# Designing a minibinder for a Nitrosomonas DUF4398 protein

The target is a DUF4398 domain-containing protein from Nitrosomonas.

Target sequence: MKIEIAALIILGLLTSCAQMSFHPMDMAQAVQNARTHADHEALAKYYEDTAKEMQTKLQEHEEMLNQYEAQRQTYGKRGLDMEGMCRALIHFYGEAEKTNREMAKSHRQMAIEVK

Starting binder: DKEEILEELEREMMELAIQYFQLYQTALKTGKNKEAKKILKIFEQVIAFFERLNYSFGFSDFLRYLFDFLKKIGKKN

The two are predicted to dock like this:
């Protein structure tokens, strides 16, 4: 019962979040169904655009981190928590950017290999 | 206020965790099993970071359950 309810919540979150950021089920289907040169080029562009978004988010959090570090007296101990969150987000957005660029390269190679 | 800022940062981290799960699924579908394992490791780091913060008791427990569920699926596939 708890597992079934949690599974429904997880599926609902994945479905709901798809309209705001990504469509996880749509992307899995698109990758599975990609057959043509154009299909793989479209996926490569999608991953490249996503990598650019990750880089933008990283830069935003670098700016936020600089502000929190500069104003530690204003933010106090909770400001240290905000610095920690920004450092973590910077790291994870950076890894996401690299991963999306690798997926883009993979699909560009697949596009070349499809005849 | 500070609490609202922290809550928004936590929400953003959760959304990023969901994006890592998507990348994991698509890496598996593309046959990139090495990349999929790396992505799952990063997802585990996100969950561990939330556990250390303990920002929301219910929220951290939910993410731990989500992580365990996704890890179970990843090992099966």

All structures here, and the effects of every mutation, are computed predictions rather than measurements.

## 1. L6F

Binder L6, in helix 1, rests against target R78, D81 and M82. What is your best estimate: does L6F strengthen, weaken or preserve binding?

Preserves it, by this prediction. The ring keeps those neighbors and reaches target M85 too, suggesting room for a larger hydrophobic group but little reward. The starting design remains the running best.

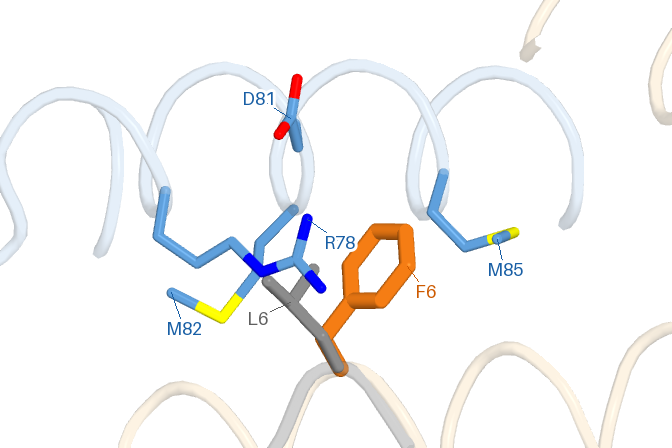
L6F beside target R78, D81, M82 and M85, with the old side chain gray, the new one orange and target residues blue. Throughout, dashed lines are the polar contacts of just the one model drawn; the discussion ignores those that don't recur across predictions.

## 2. L23F

Farther along helix 1, binder L23 touches target T99. True or false: compared with the running best, L23F changes binding very little?

False; predicted binding deteriorates. Phenylalanine adds target N100, but binder I39 loses target T99 and binder Q45 loses target F92. The bulky ring may hold helix 2 away from the surface. The mutation is dropped.

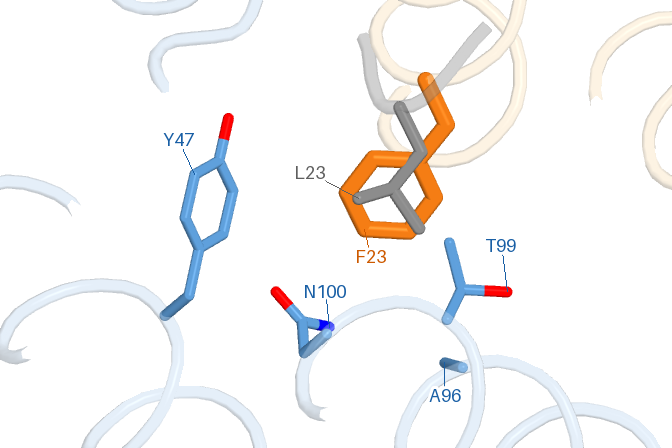
L23F with target Y47, A96, T99 and N100.

## 3. E10A and L16E

In helix 1, binder E10 grazes target M85, while binder L16 lies against target F92 and Y93. What do E10A and L16E do to the interaction?

They loosen it greatly in the model and are discarded. Alanine still only grazes M85. The new glutamate keeps both aromatic neighbors and forms a salt bridge with target K57, but the binder shifts. Burying a charge against those rings probably costs more than the bridge repays, though neither mutation is tested alone.

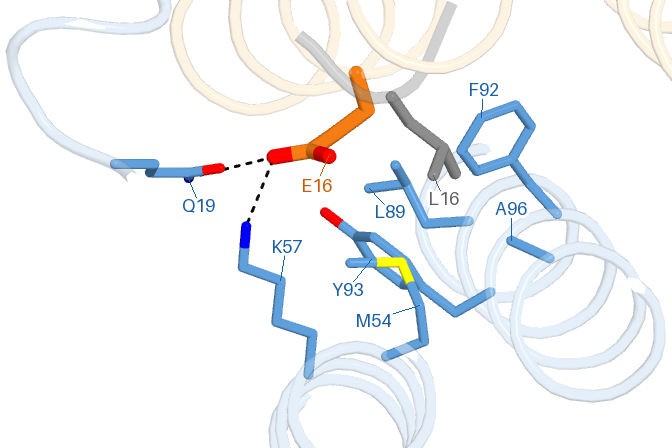
L16E among target M54, K57, F92 and Y93.

## 4. T26L and K29H

Late in helix 1, binder T26 contacts target V31, and binder K29 brushes target A28 and Q32. If the T26L, K29H mutant were built, would it beat the running best?

Probably not; they are predicted to be even, so neither mutation is kept. The binder repositions, with leucine against target A28 and Y47 and histidine just reaching Q32. This looks like an exchange of comparable contacts.

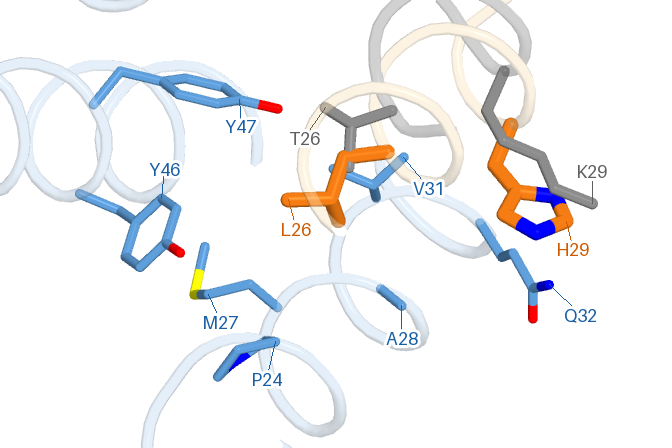
T26L and K29H near target A28, V31, Q32 and Y47.

## 5. Y20I

Binder Y20, in helix 1, lies against target F92 and A96 and hydrogen-bonds to their backbone. Would you estimate that Y20I strengthens, weakens or preserves binding?

Strengthens it, by this prediction, and the mutant becomes the running best. Isoleucine gives up the hydrogen bonds and hardly reaches A96, while binder L16 gains target M54. Perhaps removing the large ring lets neighboring side chains settle more comfortably.

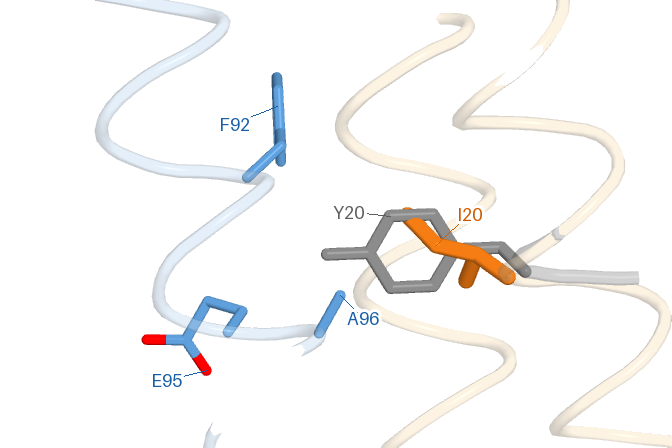
Y20I beside target F92, E95 and A96.

## 6. L6R and L16A

In helix 1, binder L6 meets target R78, D81 and M82, and binder L16 now meets target M54, F92 and Y93. True or false: L6R with L16A changes binding very little?

False; predicted binding deteriorates sharply, and the pair is rejected. The binder cannot be placed reliably, so its new contacts are unknown. Arginine might be repelled by R78, and alanine might leave a hydrophobic gap; either could be responsible.

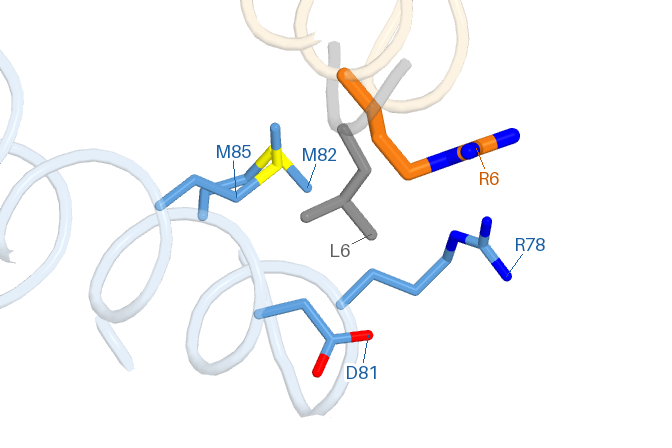
L6R with target R78, D81, M82 and M85.

## 7. E35L and F49Y

In helix 2, binder E35 just reaches target E102, and binder F49 covers target M85, A88 and F92. Can you say what E35L and F49Y do to the interaction?

They are predicted to tighten it, and both join the running best. Leucine nestles against target T99, E102 and M103. Tyrosine keeps A88 and F92 and hydrogen-bonds to the backbone of target G84. Replacing an acid near another acid with a nonpolar group plausibly helps, as might the hydrogen bond, but their shares cannot be separated.

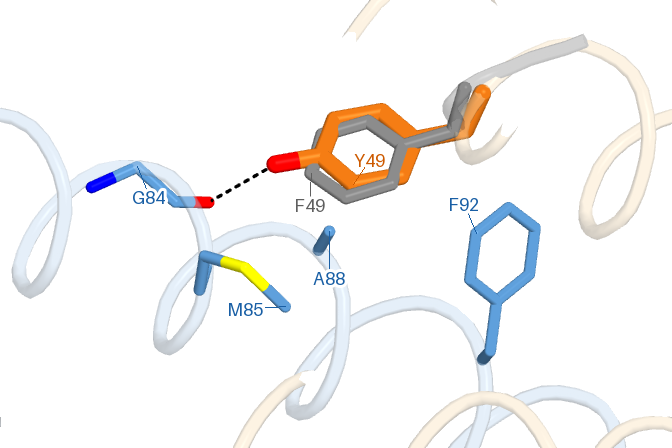
F49Y beside target G84, M85, A88 and F92.

## 8. E15W and V46Y

Binder E15, in helix 1, has no lasting target contact, while binder V46, in helix 2, touches target F92. Would a mutant carrying E15W and V46Y outdo the running best?

Probably not; it is predicted to fall short and is set aside. Tryptophan reaches target C17, M20 and Y93, and tyrosine stays on F92. However, the binder moves, and its M13, L16 and L23 lose target F92, M54 and Y47, respectively. One or both rings may disrupt existing packing.

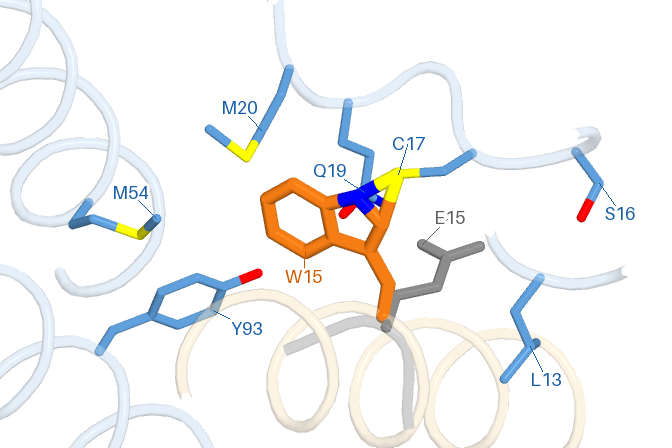
E15W near target C17, M20 and Y93.

## 9. E12D and I42T

Binder E12, in helix 1, hydrogen-bonds to target H61 and Y93 and touches target L89. Binder I42, in helix 2, contacts target E95. Do you expect E12D with I42T to strengthen, weaken or preserve binding?

Weaken it, by this prediction, so neither is kept. In a shifted complex, aspartate retains L89 and the H61 bond but loses Y93, while threonine touches target F92 and E95. Aspartate may be too short to link both polar partners, although I42T could also contribute.

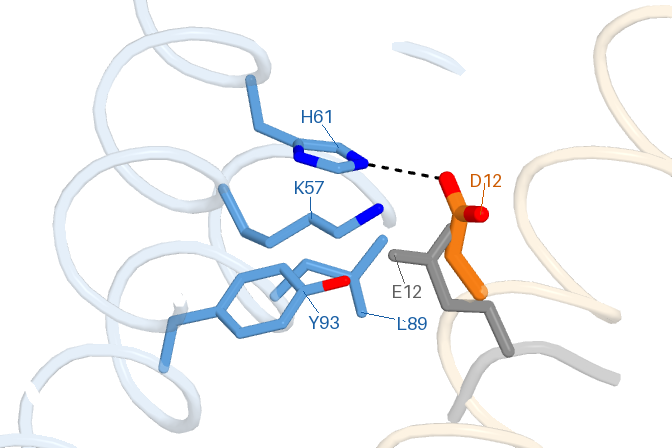
E12D with target K57, H61, L89 and Y93.

## 10. Q45A and L53M

In helix 2, binder Q45 leans on target F92 and binder L53 on target M85. True or false: Q45A with L53M makes little difference to binding?

True, as modelled, and the running best stands. Alanine still touches F92, while methionine finds no consistent partner. Neither the glutamine's amide nor the leucine's contact appears essential.

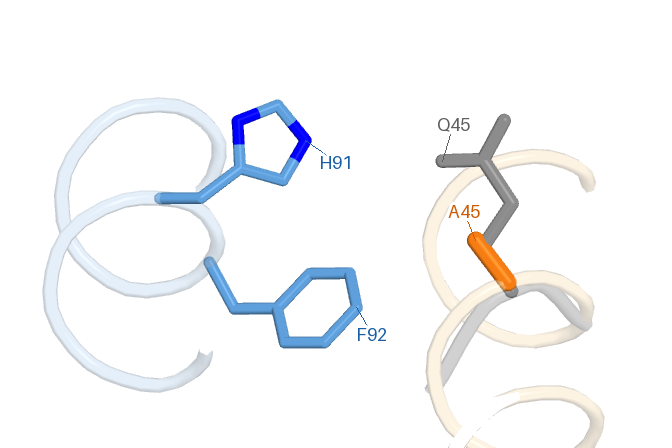
Q45A beside target H91 and F92.

## 11. K2I

At the start of helix 1, binder K2 lies along target Y75 and R78 and hydrogen-bonds to the backbone of target T74 and Y75. What does K2I do to the interaction?

Nothing notable; the predicted interaction holds, and lysine stays. The binder shifts, and isoleucine keeps Y75 and R78 without the hydrogen bonds. Such bonds near a chain end may be worth little because water competes for them.

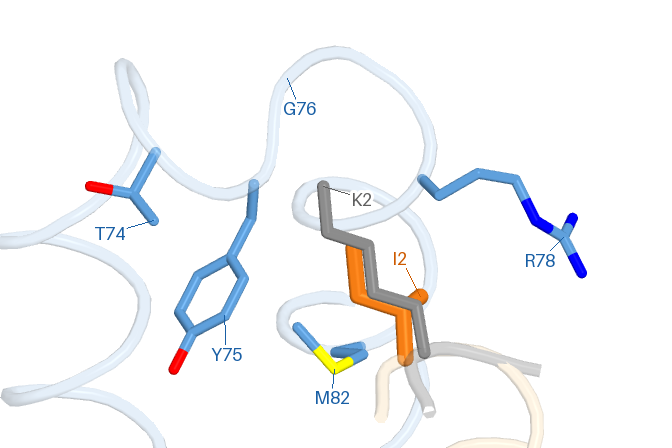
K2I near target T74, Y75 and R78.

## 12. M13A

Binder M13, in helix 1, sits among target M85, A88, L89 and F92. Assuming M13A were built, would it bind better than the running best?

Probably not; it falls short in the prediction and is dropped. Alanine only skims M85 and L89, and binder E12 loses target L89. A methyl group probably leaves this hydrophobic patch underfilled.

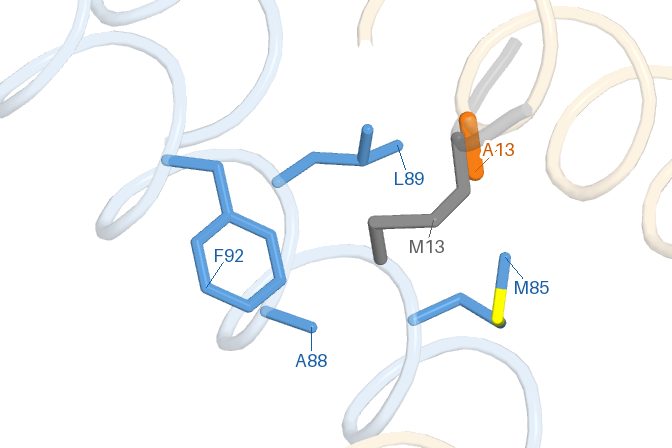
M13A among target M85, A88, L89 and F92.

## 13. M13L

Binder M13 again starts against target M85, A88, L89 and F92. What is your estimate for M13L: stronger, weaker or preserved binding?

Preserved, by this prediction, so methionine remains. The binder adjusts, leucine keeps all but A88, and binder L9 gains target L89. Taken with alanine's result, this suggests the position needs hydrophobic bulk more than methionine's particular shape.

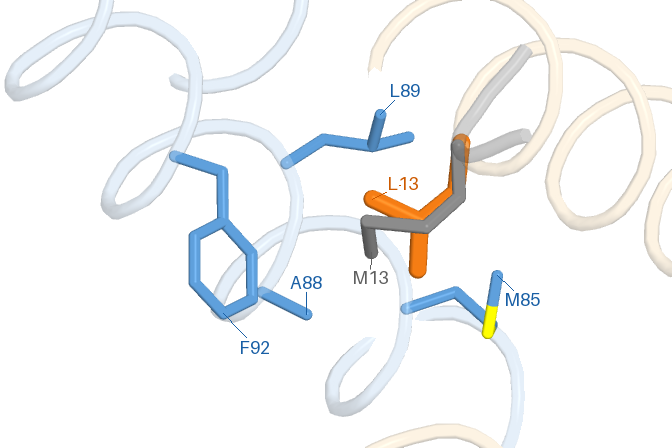
M13L among target M85, A88, L89 and F92.

## 14. E10L and K38R

Binder E10, in helix 1, now rests on target M85, and binder K38, in helix 2, forms a salt bridge with target E102. True or false: E10L with K38R leaves binding much as it is?

True, according to the prediction, and neither is adopted. Leucine touches M85 and arginine maintains the bridge, so each apparently does its predecessor's job.

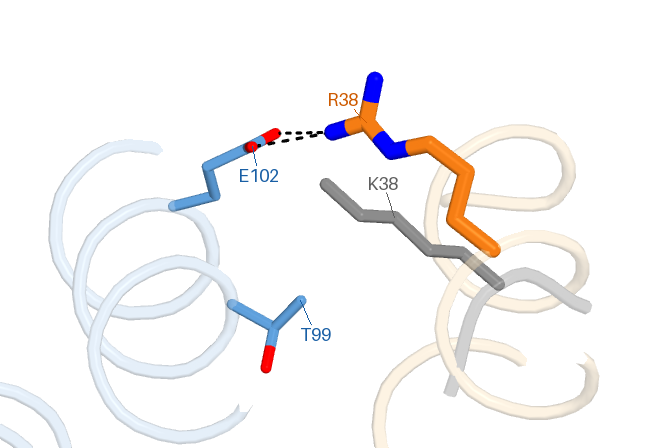
K38R beside target T99 and E102.

## 15. V46L and F62E

Binder V46, in helix 2, contacts target F92, while binder F62, in helix 3, has no stable target partner in the running best. What happens to the interaction with V46L and F62E?

It tightens in the model, making this mutant the running best. Leucine stays on F92, and glutamate has no stable partner either. The binder resettles: its I20 gains target A96 and its I42 gains target F92, which its M13 loses. Leucine's modest extra reach may improve the fit, but the contacts do not reveal what F62E contributes.

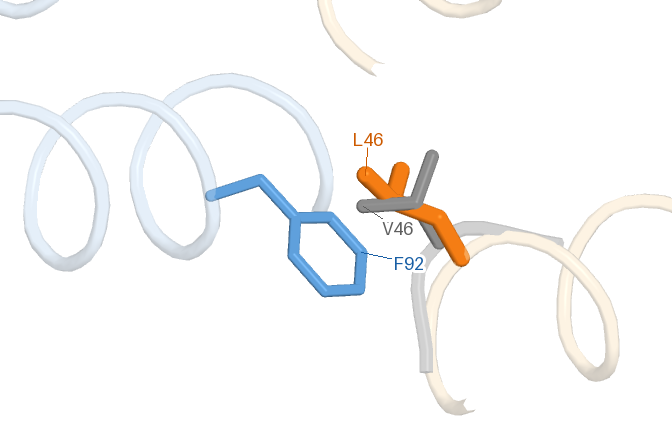
V46L against target F92.

## 16. E12I and Q45N

Binder E12, in helix 1, hydrogen-bonds to target H61 and Y93 beside target L89; binder Q45, in helix 2, touches target F92. Would the E12I, Q45N mutant beat the running best?

Probably not; it is predicted to fall far short and is rejected. Isoleucine touches L89 and Y93 without hydrogen bonding, and asparagine scarcely reaches F92. The binder shifts, separating its K2 from target Y75 and breaking the salt bridge between its E3 and target R78. Since an earlier mutant tolerates Q45A, losing the glutamate's bonds is the likelier cause.

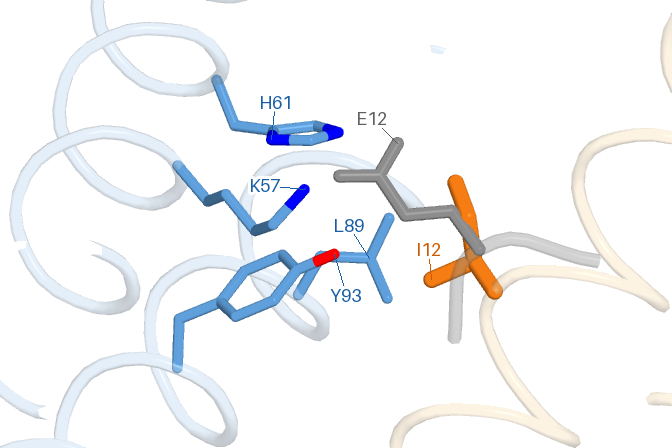
E12I with target K57, H61, L89 and Y93.

## 17. L23N

Binder L23, in helix 1, now contacts target Y47, T99 and N100. Would you expect L23N to strengthen, weaken or preserve binding?

Preserve it, by this prediction; leucine stays. Asparagine trades that packing for a hydrogen bond to N100. Given phenylalanine's poorer showing, this partly polar site seems more sensitive to bulk than to polarity.

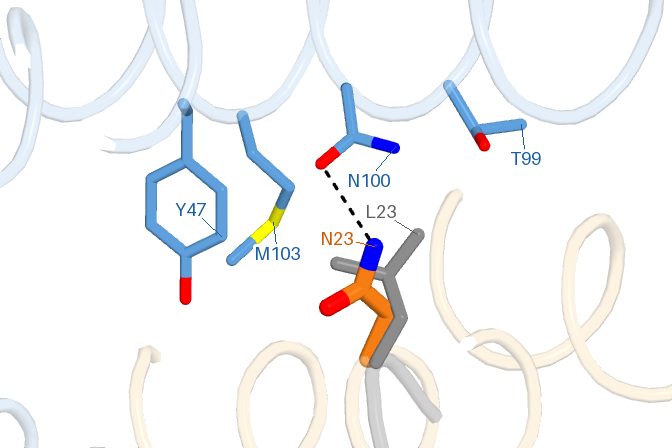
L23N near target Y47, T99, N100 and M103.

## 18. M13L and K29E

In helix 1, binder M13 now touches target M85, A88 and L89, and binder K29 touches target A28. True or false: M13L with K29E changes binding very little?

True, as computed, and the running best is unchanged. Leucine exchanges A88 for target F92, while glutamate moves to target V31. Leucine again seems an adequate filler, and binder position 29 appears indifferent to charge.

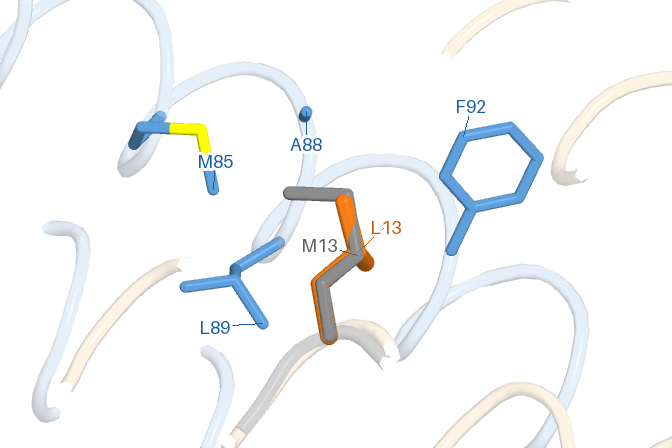
M13L beside target M85, A88, L89 and F92.

## What this target wants from a binder

The best design overall is mutant 15, carrying Y20I, E35L, V46L, F49Y and F62E. Its interface is modelled with confidence, and its predicted binding is far better than the starting design's.

Final binder: DKEEILEELEREMMELAIQIFQLYQTALKTGKNKLAKKILKIFEQLIAYFERLNYSFGFSDELRYLFDFLKKIGKKN

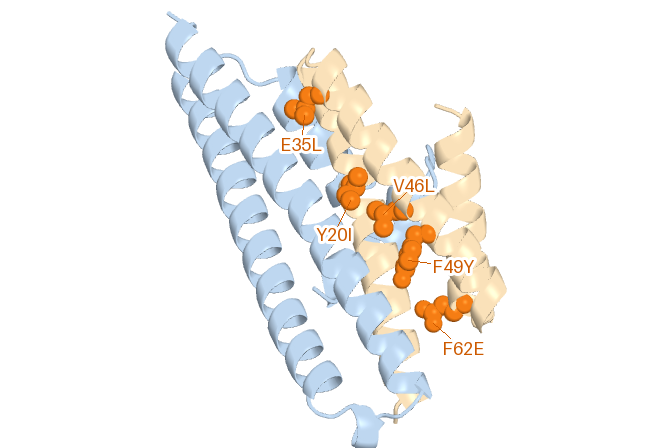
The final complex, with the target pale blue, the binder pale orange and side chains that differ from the start as orange spheres.

The predictions favor a largely hydrophobic face on binder helices 1 and 2, covering target M85, L89, F92 and Y93. They favor methionine or leucine at binder position 13 and leucine at 16, alongside a glutamate at 12 that reaches target H61 and Y93. The evidence for positions 12 and 16 comes from paired mutations.

At binder position 20, isoleucine is preferred to tyrosine, while 23 accepts leucine or asparagine. Binder L35 with Y49, and L46 with E62, are favored as pairs. In the final model, binder Y49 rests on target M85 and A88 without its earlier hydrogen bond, so that bond may be dispensable. Lysine or arginine at binder position 38 pairs with target E102.

The predictions argue against shrinking binder position 13 to alanine or enlarging 23 to phenylalanine. Less directly, they discourage charge or a tiny side chain at 16, a shorter or nonpolar one at 12, and large rings at 15 and 46 together. Extra contacts alone are a poor guide, since a side chain that reaches more of the target can disturb its neighbors' fit.